# Fitting a minibinder to a Chitinolyticbacter response regulator

A phenylalanine sits on a helix at the surface of a response regulator from Chitinolyticbacter. Beside it lie a proline-bearing loop and a second helix rich in acidic residues. An 84-residue minibinder addresses this site with two helices of its own.

Target sequence: MLTVLILEDHADLLECVAEELECLGHRPICSRTIDEARAQLAKHDDISVLITDLQLDGEMRGEAFALAAQAAHPGLRVVVTTGHSAEKLSEEGRRRFALLCKPYTFDALAQAIASPPPTPGMP

Starting binder: SEEEEEEEERERRREIIIFLLAMIMANLPELFKLAIKLSKADDPEDREEKLKKIINLIKRLIKLIMKFIKQLEKEAEEEEEEEQ

Here is the predicted structure of the unmutated complex.
Amino acid sequence: MLTVLILEDHADLLECVAEELECLGHRPICSRTIDEARAQLAKHDDISVLITDLQLDGEMRGEAFALAAQAAHPGLRVVVTTGHSAEKLSEEGRRRFALLCKPYTFDALAQAIASPPPTPGMP
Amino acid sequence: SEEEEEEEERERRREIIIFLLAMIMANLPELFKLAIKLSKADDPEDREEKLKKIINLIKRLIKLIMKFIKQLEKEAEEEEEEEQ
């Protein structure tokens, strides 16, 4: 069982992902804004995975948030979701994060949260 | 204005409807692949495993379909209100 923080500004999409995580045996924590997600990361020590949309509130702020979150929480694994290609991620983002392009399969979601990307300097 | 906000909300719902349908469609091919694997399974334990995967996938698809139906019902209700 993993505790997974989801950052998605569309409430119905957020519920969809949360319900799927519950089906996989995980504990979802939902947030619709960066401020809410940051508060949840500060409140819960057991969050091991962040799922964040690249585009939040019409702006491409998801990658910058994910990088900052990982810097503040070094064991945090990040899955980035997008309706766009991986070309929107920086080279560092592509190295640090798993990517899920919408629409995705249940298996792809499960693999992304279970398969951490390499963390620099960590075995 | 109130009219602009209502139109933006309807457009957002239509986008969610399209997304949910796309998610349902994206996961259907795996169901077919599992059915084919089940037809080729000779070992009882292998067949039971394949059946459990199929049932689990169907349960997850049902949840997605129910959300899709809910959004369609809301869209239909709003269209009736506009026509009146």

Every structure and outcome here is a computational prediction, and no binding is measured. Each step modifies the parent sequence, meaning the best design so far. Substitutions are always in the binder.

## Step 1: R12F/I16L/F19Q

Problem: On binder helix 1, R12 touches target H10, I16 touches target D12, and F19 meets target L13 and K102. Where does R12F/I16L/F19Q stand against the parent in predicted binding?

Solution: Far ahead, and it becomes the parent. F12 packs against target D9 and H10, L16 spans target H10, D12 and L13, and Q19 hydrogen-bonds to target K102. Broader packing and a polar partner for the lysine plausibly both help.

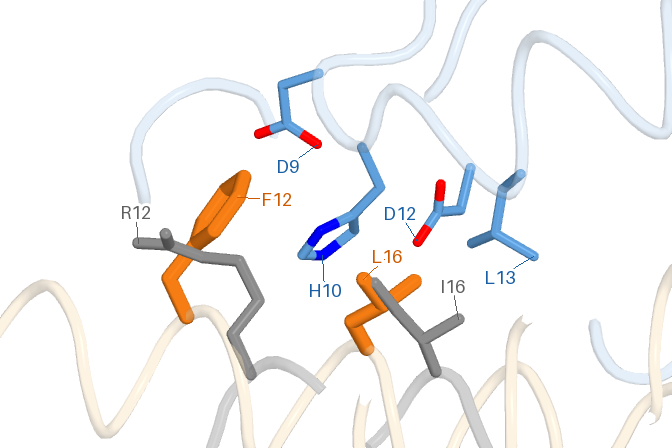
R12F and I16L beside target D9, H10, D12 and L13, with old side chains gray, new ones orange and target residues blue. These views use one predicted model apiece and draw its polar contacts as dashes; a bond that most other predictions lack is treated as absent in the text.

## Step 2: E15Q/L64M

Problem: Binder E15 grazes target H10, while L64, on helix 2, rests against target C16 and F106. What does E15Q/L64M do to predicted affinity?

Solution: It changes little, so the parent stays. Both replacements keep the same contacts. Methionine, flexible and greasy, seems a fair stand-in for leucine.

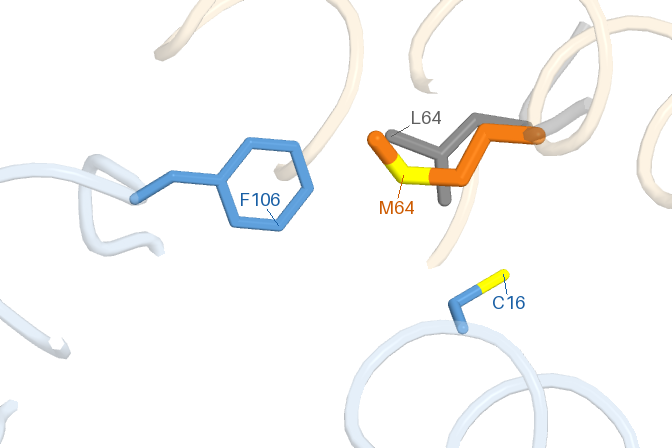
L64M with target C16 and F106.

## Step 3: F12R/E30A

Problem: Binder F12 covers target D9 and H10, and E30 leans on target T105. Is F12R/E30A predicted to be a stronger binder or a weaker one?

Solution: Much weaker. The binder shifts, R12 only brushes target D57 and G58, and A30 has no lasting contact. Binder Q19 also loses its bond to target K102. Removing packing at both ends of this stretch may unseat the helix.

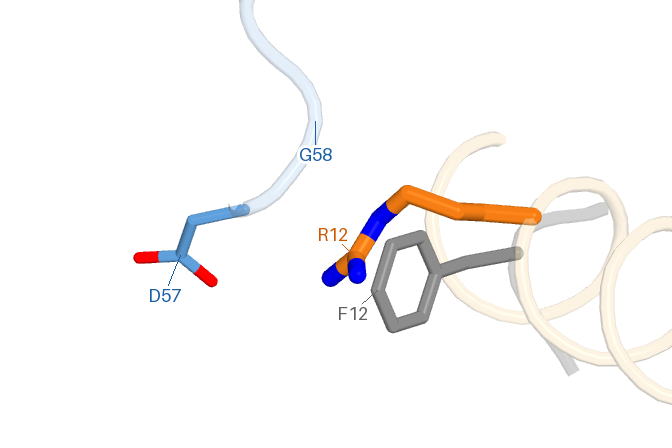
F12R near target D57 and G58, with the parent overlaid on the variant's pose.

## Step 4: N56Q/Q71N

Problem: On binder helix 2, N56 hardly reaches target C23, and Q71 hydrogen-bonds to target D12. Is predicted binding lower or higher after N56Q/Q71N?

Solution: Higher, and both substitutions carry forward. The longer Q56 packs against target C23, while the shorter N71 keeps its hydrogen bond. Salt bridges appear from binder R60 to target E19 and binder K70 to target D12, suggesting a better-seated helix 2, although binder L16 and L20 leave target L13.

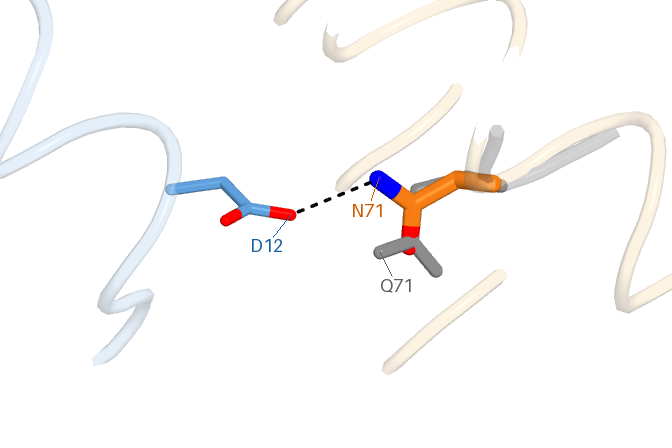
Q71N with target D12.

## Step 5: E2P/E6A/K63G

Problem: Binder E2 and E6 make no stable target contacts. K63 lies against target E15, C16 and E19, forming salt bridges with both glutamates. How does E2P/E6A/K63G compare in predicted binding?

Solution: About level, and the parent stays. P2 and A6 remain off the interface, and G63 just skims target C16. New packing, from binder M23 on target F106 and binder K67 on target C16, may offset the lost bridges.

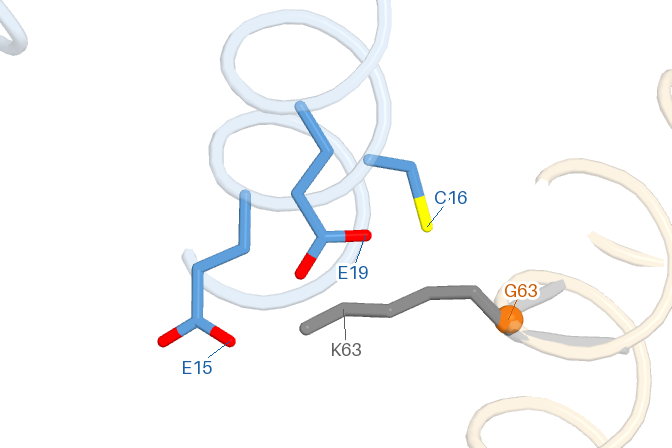
K63G with target E15, C16 and E19.

## Step 6: E15F/R60K

Problem: Binder E15 grazes target H10. R60 lies across target E19, E20 and F106, with a salt bridge to E19. How does E15F/R60K affect predicted affinity?

Solution: It reduces it sharply, and the binder cannot be placed reliably. Lysine keeps arginine's charge and phenylalanine adds bulk, but there are no dependable contacts to explain the drop.

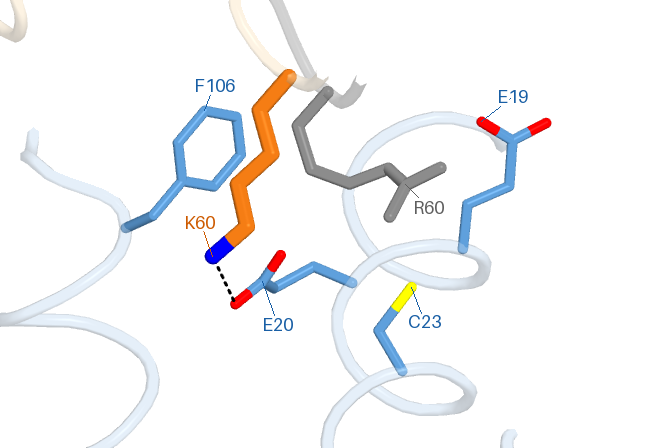
R60K with target E19, E20, C23 and F106.

## Step 7: F12R/E30L

Problem: Binder F12 sits on target D9 and H10, and E30 on target T105. Should we expect F12R/E30L to bind more strongly or more weakly?

Solution: Far more weakly, by prediction. R12 forms salt bridges with target D9 and D57, and L30 touches target D107. Together with step 3, this suggests that charge pairing cannot replace the ring's packing, though position 30 changes both times.

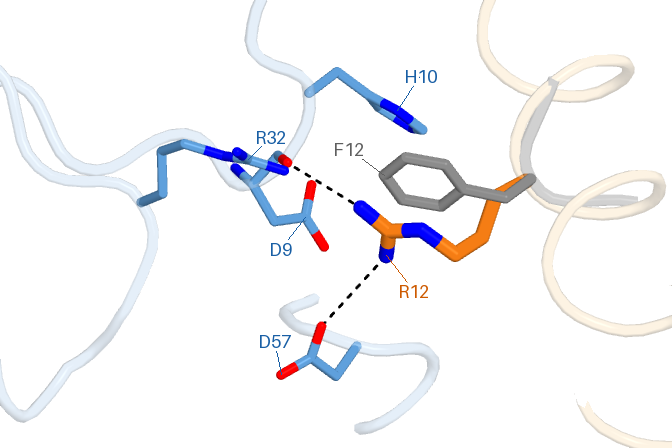
F12R with target D9, H10, R32 and D57.

## Step 8: A26V/K63G

Problem: Binder A26 touches target P103, and K63 bridges target E15 and E19. Does A26V/K63G move predicted binding up or down?

Solution: Neither, essentially, so the parent remains. The larger V26 reaches target Y104 as well as P103, while G63 gives up the bridges. As in step 5, the charge at binder position 63 looks dispensable.

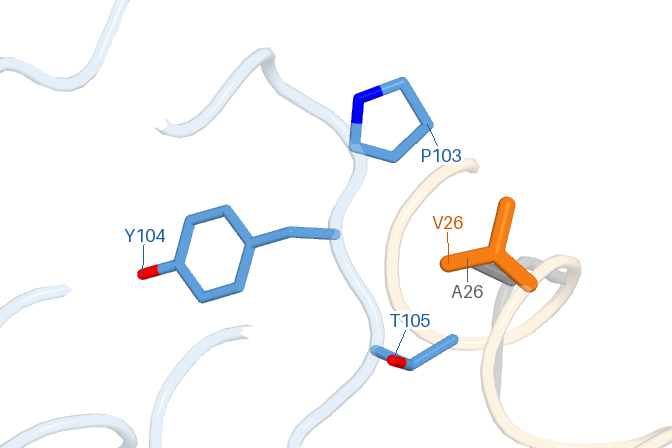
A26V with target P103, Y104 and T105.

## Step 9: A22V/R60Q/K67R

Problem: Binder A22 touches target P103, R60 bridges target E19, and K67 bridges target D12 and E15. Where does A22V/R60Q/K67R land in predicted binding?

Solution: Far behind the parent. V22 keeps its proline contact, and Q60 loses target E19 but retains E20 and F106. R67 bridges target E15 and E19 and bonds to the D12 backbone, while binder K63 loses target E15. These exchanges do not clearly explain so large a fall.

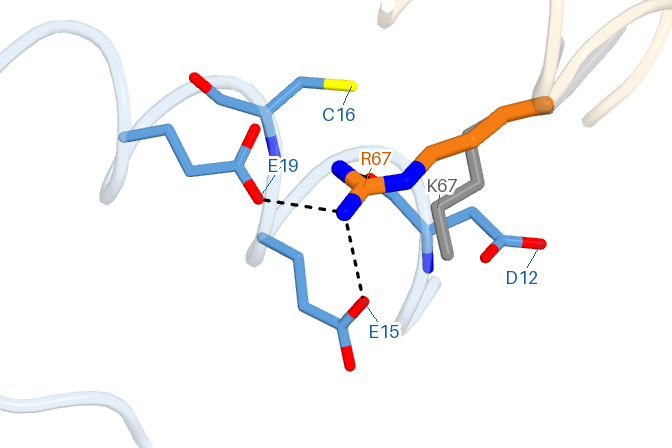
K67R with target D12, E15, C16 and E19.

## Step 10: E15T/L64N

Problem: Binder E15 is at the fringe of target H10, and L64 covers target C16 and F106. What happens to predicted affinity with E15T/L64N?

Solution: It falls steeply, and no trustworthy pose emerges. A short, polar asparagine probably suits this greasy patch poorly, though threonine, a weak helix former, may contribute.

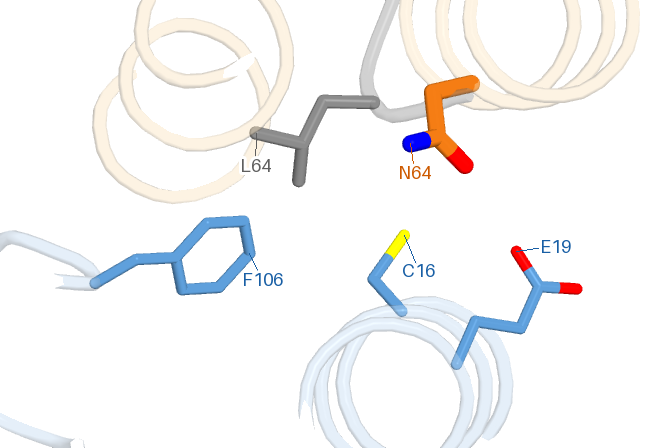
L64N with target C16, E19 and F106.

## Step 11: F12H/N27R/L64F

Problem: Binder F12 packs against target D9 and H10, and L64 against target C16 and F106. Binder N27 touches target T105 and F106 and hydrogen-bonds to the backbone of Y104 and F106. Is F12H/N27R/L64F a stronger or weaker predicted binder?

Solution: Much weaker, with a shifted pose. H12 only skims target D9, F64 keeps leucine's partners, and R27 trades the backbone bonds for a salt bridge with target E20. Those bonds may be what holds helix 1 in register.

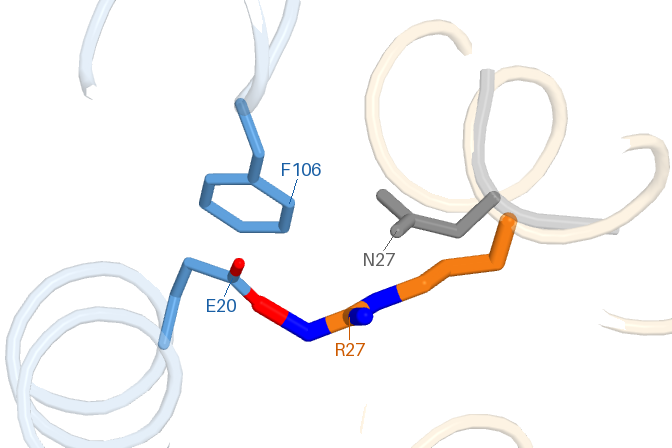
N27R with target E20 and F106, the parent overlaid on the variant's pose.

## Step 12: N27D/K70H

Problem: Binder N27 bonds to the backbone of target Y104 and F106, and K70 bridges target D12. Is predicted binding higher or lower after N27D/K70H?

Solution: Far lower. D27 scarcely contacts target F106, H70 scarcely contacts target D12, and binder M23 and V26's predecessor A26 leave target P103. Aspartate has asparagine's shape but cannot donate a side-chain hydrogen bond, a likely handicap against this backbone.

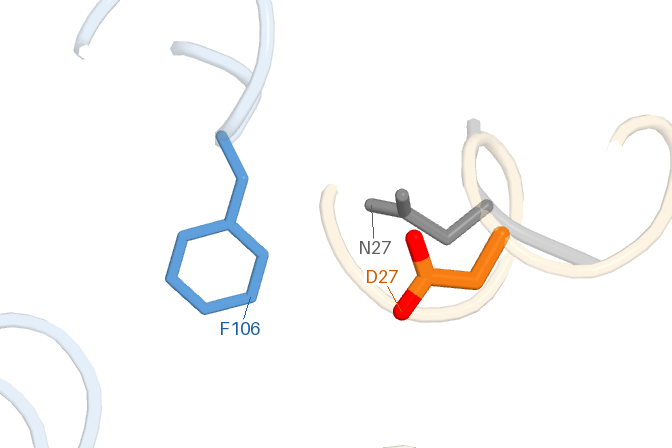
N27D with target F106, the parent overlaid on the variant's pose.

## Step 13: L57K/K63L/K70A

Problem: Binder L57 brushes target F106, K63 bridges target E15 and E19, and K70 bridges target D12. Where does L57K/K63L/K70A stand in predicted binding?

Solution: Roughly even with the parent, which stays. K57 gains a salt bridge to target D107, L63 preserves the packing without the charge, and A70 loses contact. The bridge from position 70 seems replaceable, which points toward N27D as the main cause in step 12.

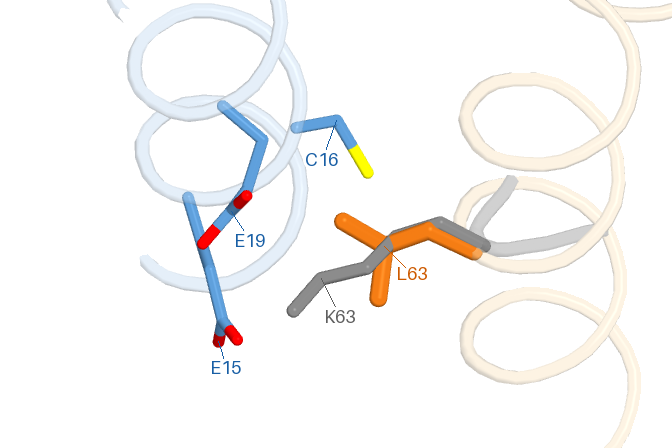
K63L with target E15, C16 and E19.

## Step 14: E15D/A26V/R60L

Problem: Binder E15 grazes target H10, A26 touches target P103, and R60 lies over target E19, E20 and F106, bridging E19. What does E15D/A26V/R60L do to predicted affinity?

Solution: It raises it, making this the new parent. D15 hydrogen-bonds to target H10, V26 adds target Y104, and L60 keeps arginine's packing partners without the bridge. Binder M23 also reaches target F106. Better nonpolar cover and the new hydrogen bond may both help, but no substitution is isolated.

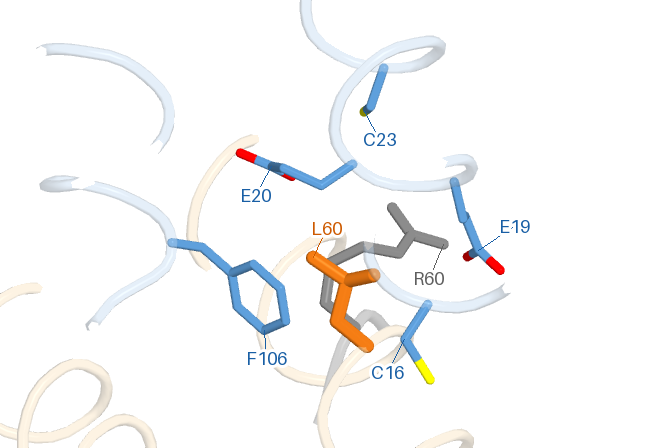
R60L with target C16, E19, E20, C23 and F106.

## Step 15: N27L/L64K

Problem: Binder N27 bonds to the target backbone at Y104 and F106, and L64 packs against target C16 and F106. Is N27L/L64K predicted to bind more tightly or more loosely?

Solution: Much more loosely, with no reliable placement. Leucine's side chain cannot hydrogen-bond, and lysine brings charge to a nonpolar patch, so either could be responsible.

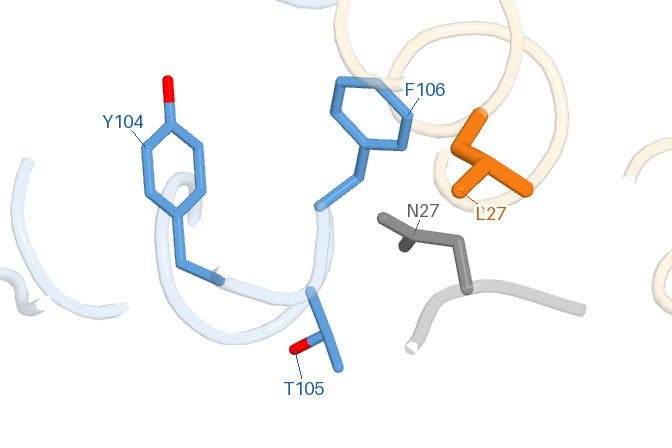
N27L with target Y104, T105 and F106, the variant overlaid on the parent's pose.

## Step 16: L16Y/N27Y

Problem: Binder L16 rests on target H10 and D12, while N27 bonds to the backbone of target Y104 and F106. Is predicted binding lower or higher after L16Y/N27Y?

Solution: Far lower, and the binder's position is uncertain. The tyrosines may be too bulky, and Y27 lacks the amide that makes the backbone bonds.

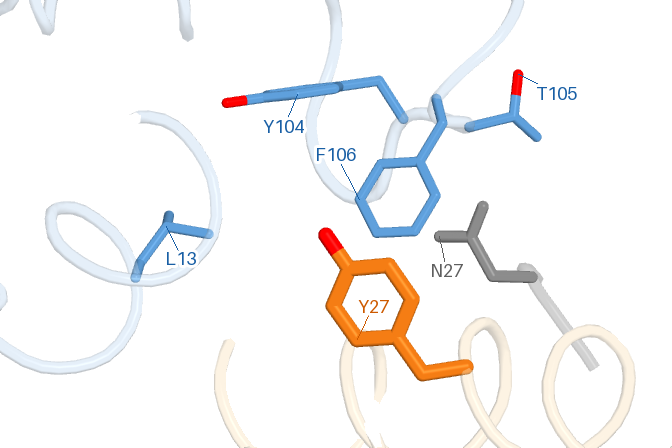
N27Y with target L13, Y104, T105 and F106.

## The resulting design

The best design comes from step 14 and carries the substitutions of steps 1, 4 and 14. It is predicted to bind far better than the start, with a confidently modelled interface.

Best binder: SEEEEEEEEREFRRDLIIQLLAMIMVNLPELFKLAIKLSKADDPEDREEKLKKIIQLIKLLIKLIMKFIKNLEKEAEEEEEEEQ

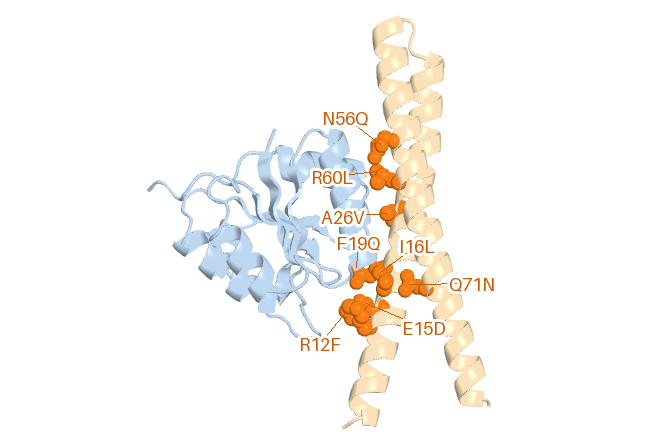
The whole complex, with the target pale blue, the binder pale orange and side chains that differ from the start as orange spheres.

## What this target wants

The predictions favor nonpolar cover around target F106, supplied by binder M23, L60 and L64, with A22 and V26 against target P103. Methionine also appears acceptable at binder position 64, whereas variants with asparagine, lysine or phenylalanine there fare badly.

They favor asparagine at binder position 27, bonded to the target backbone, and phenylalanine at position 12, against target D9 and H10. Every variant replacing either falls far behind, though always alongside other substitutions. Binder L16 adds packing, while D15, Q19 and N71 hydrogen-bond to target H10, K102 and D12, respectively.

Binder lysines complement the target's acidic helix, but those at 63 and 70 appear negotiable. The predictions argue against trading close packing or backbone hydrogen bonds for extra salt bridges.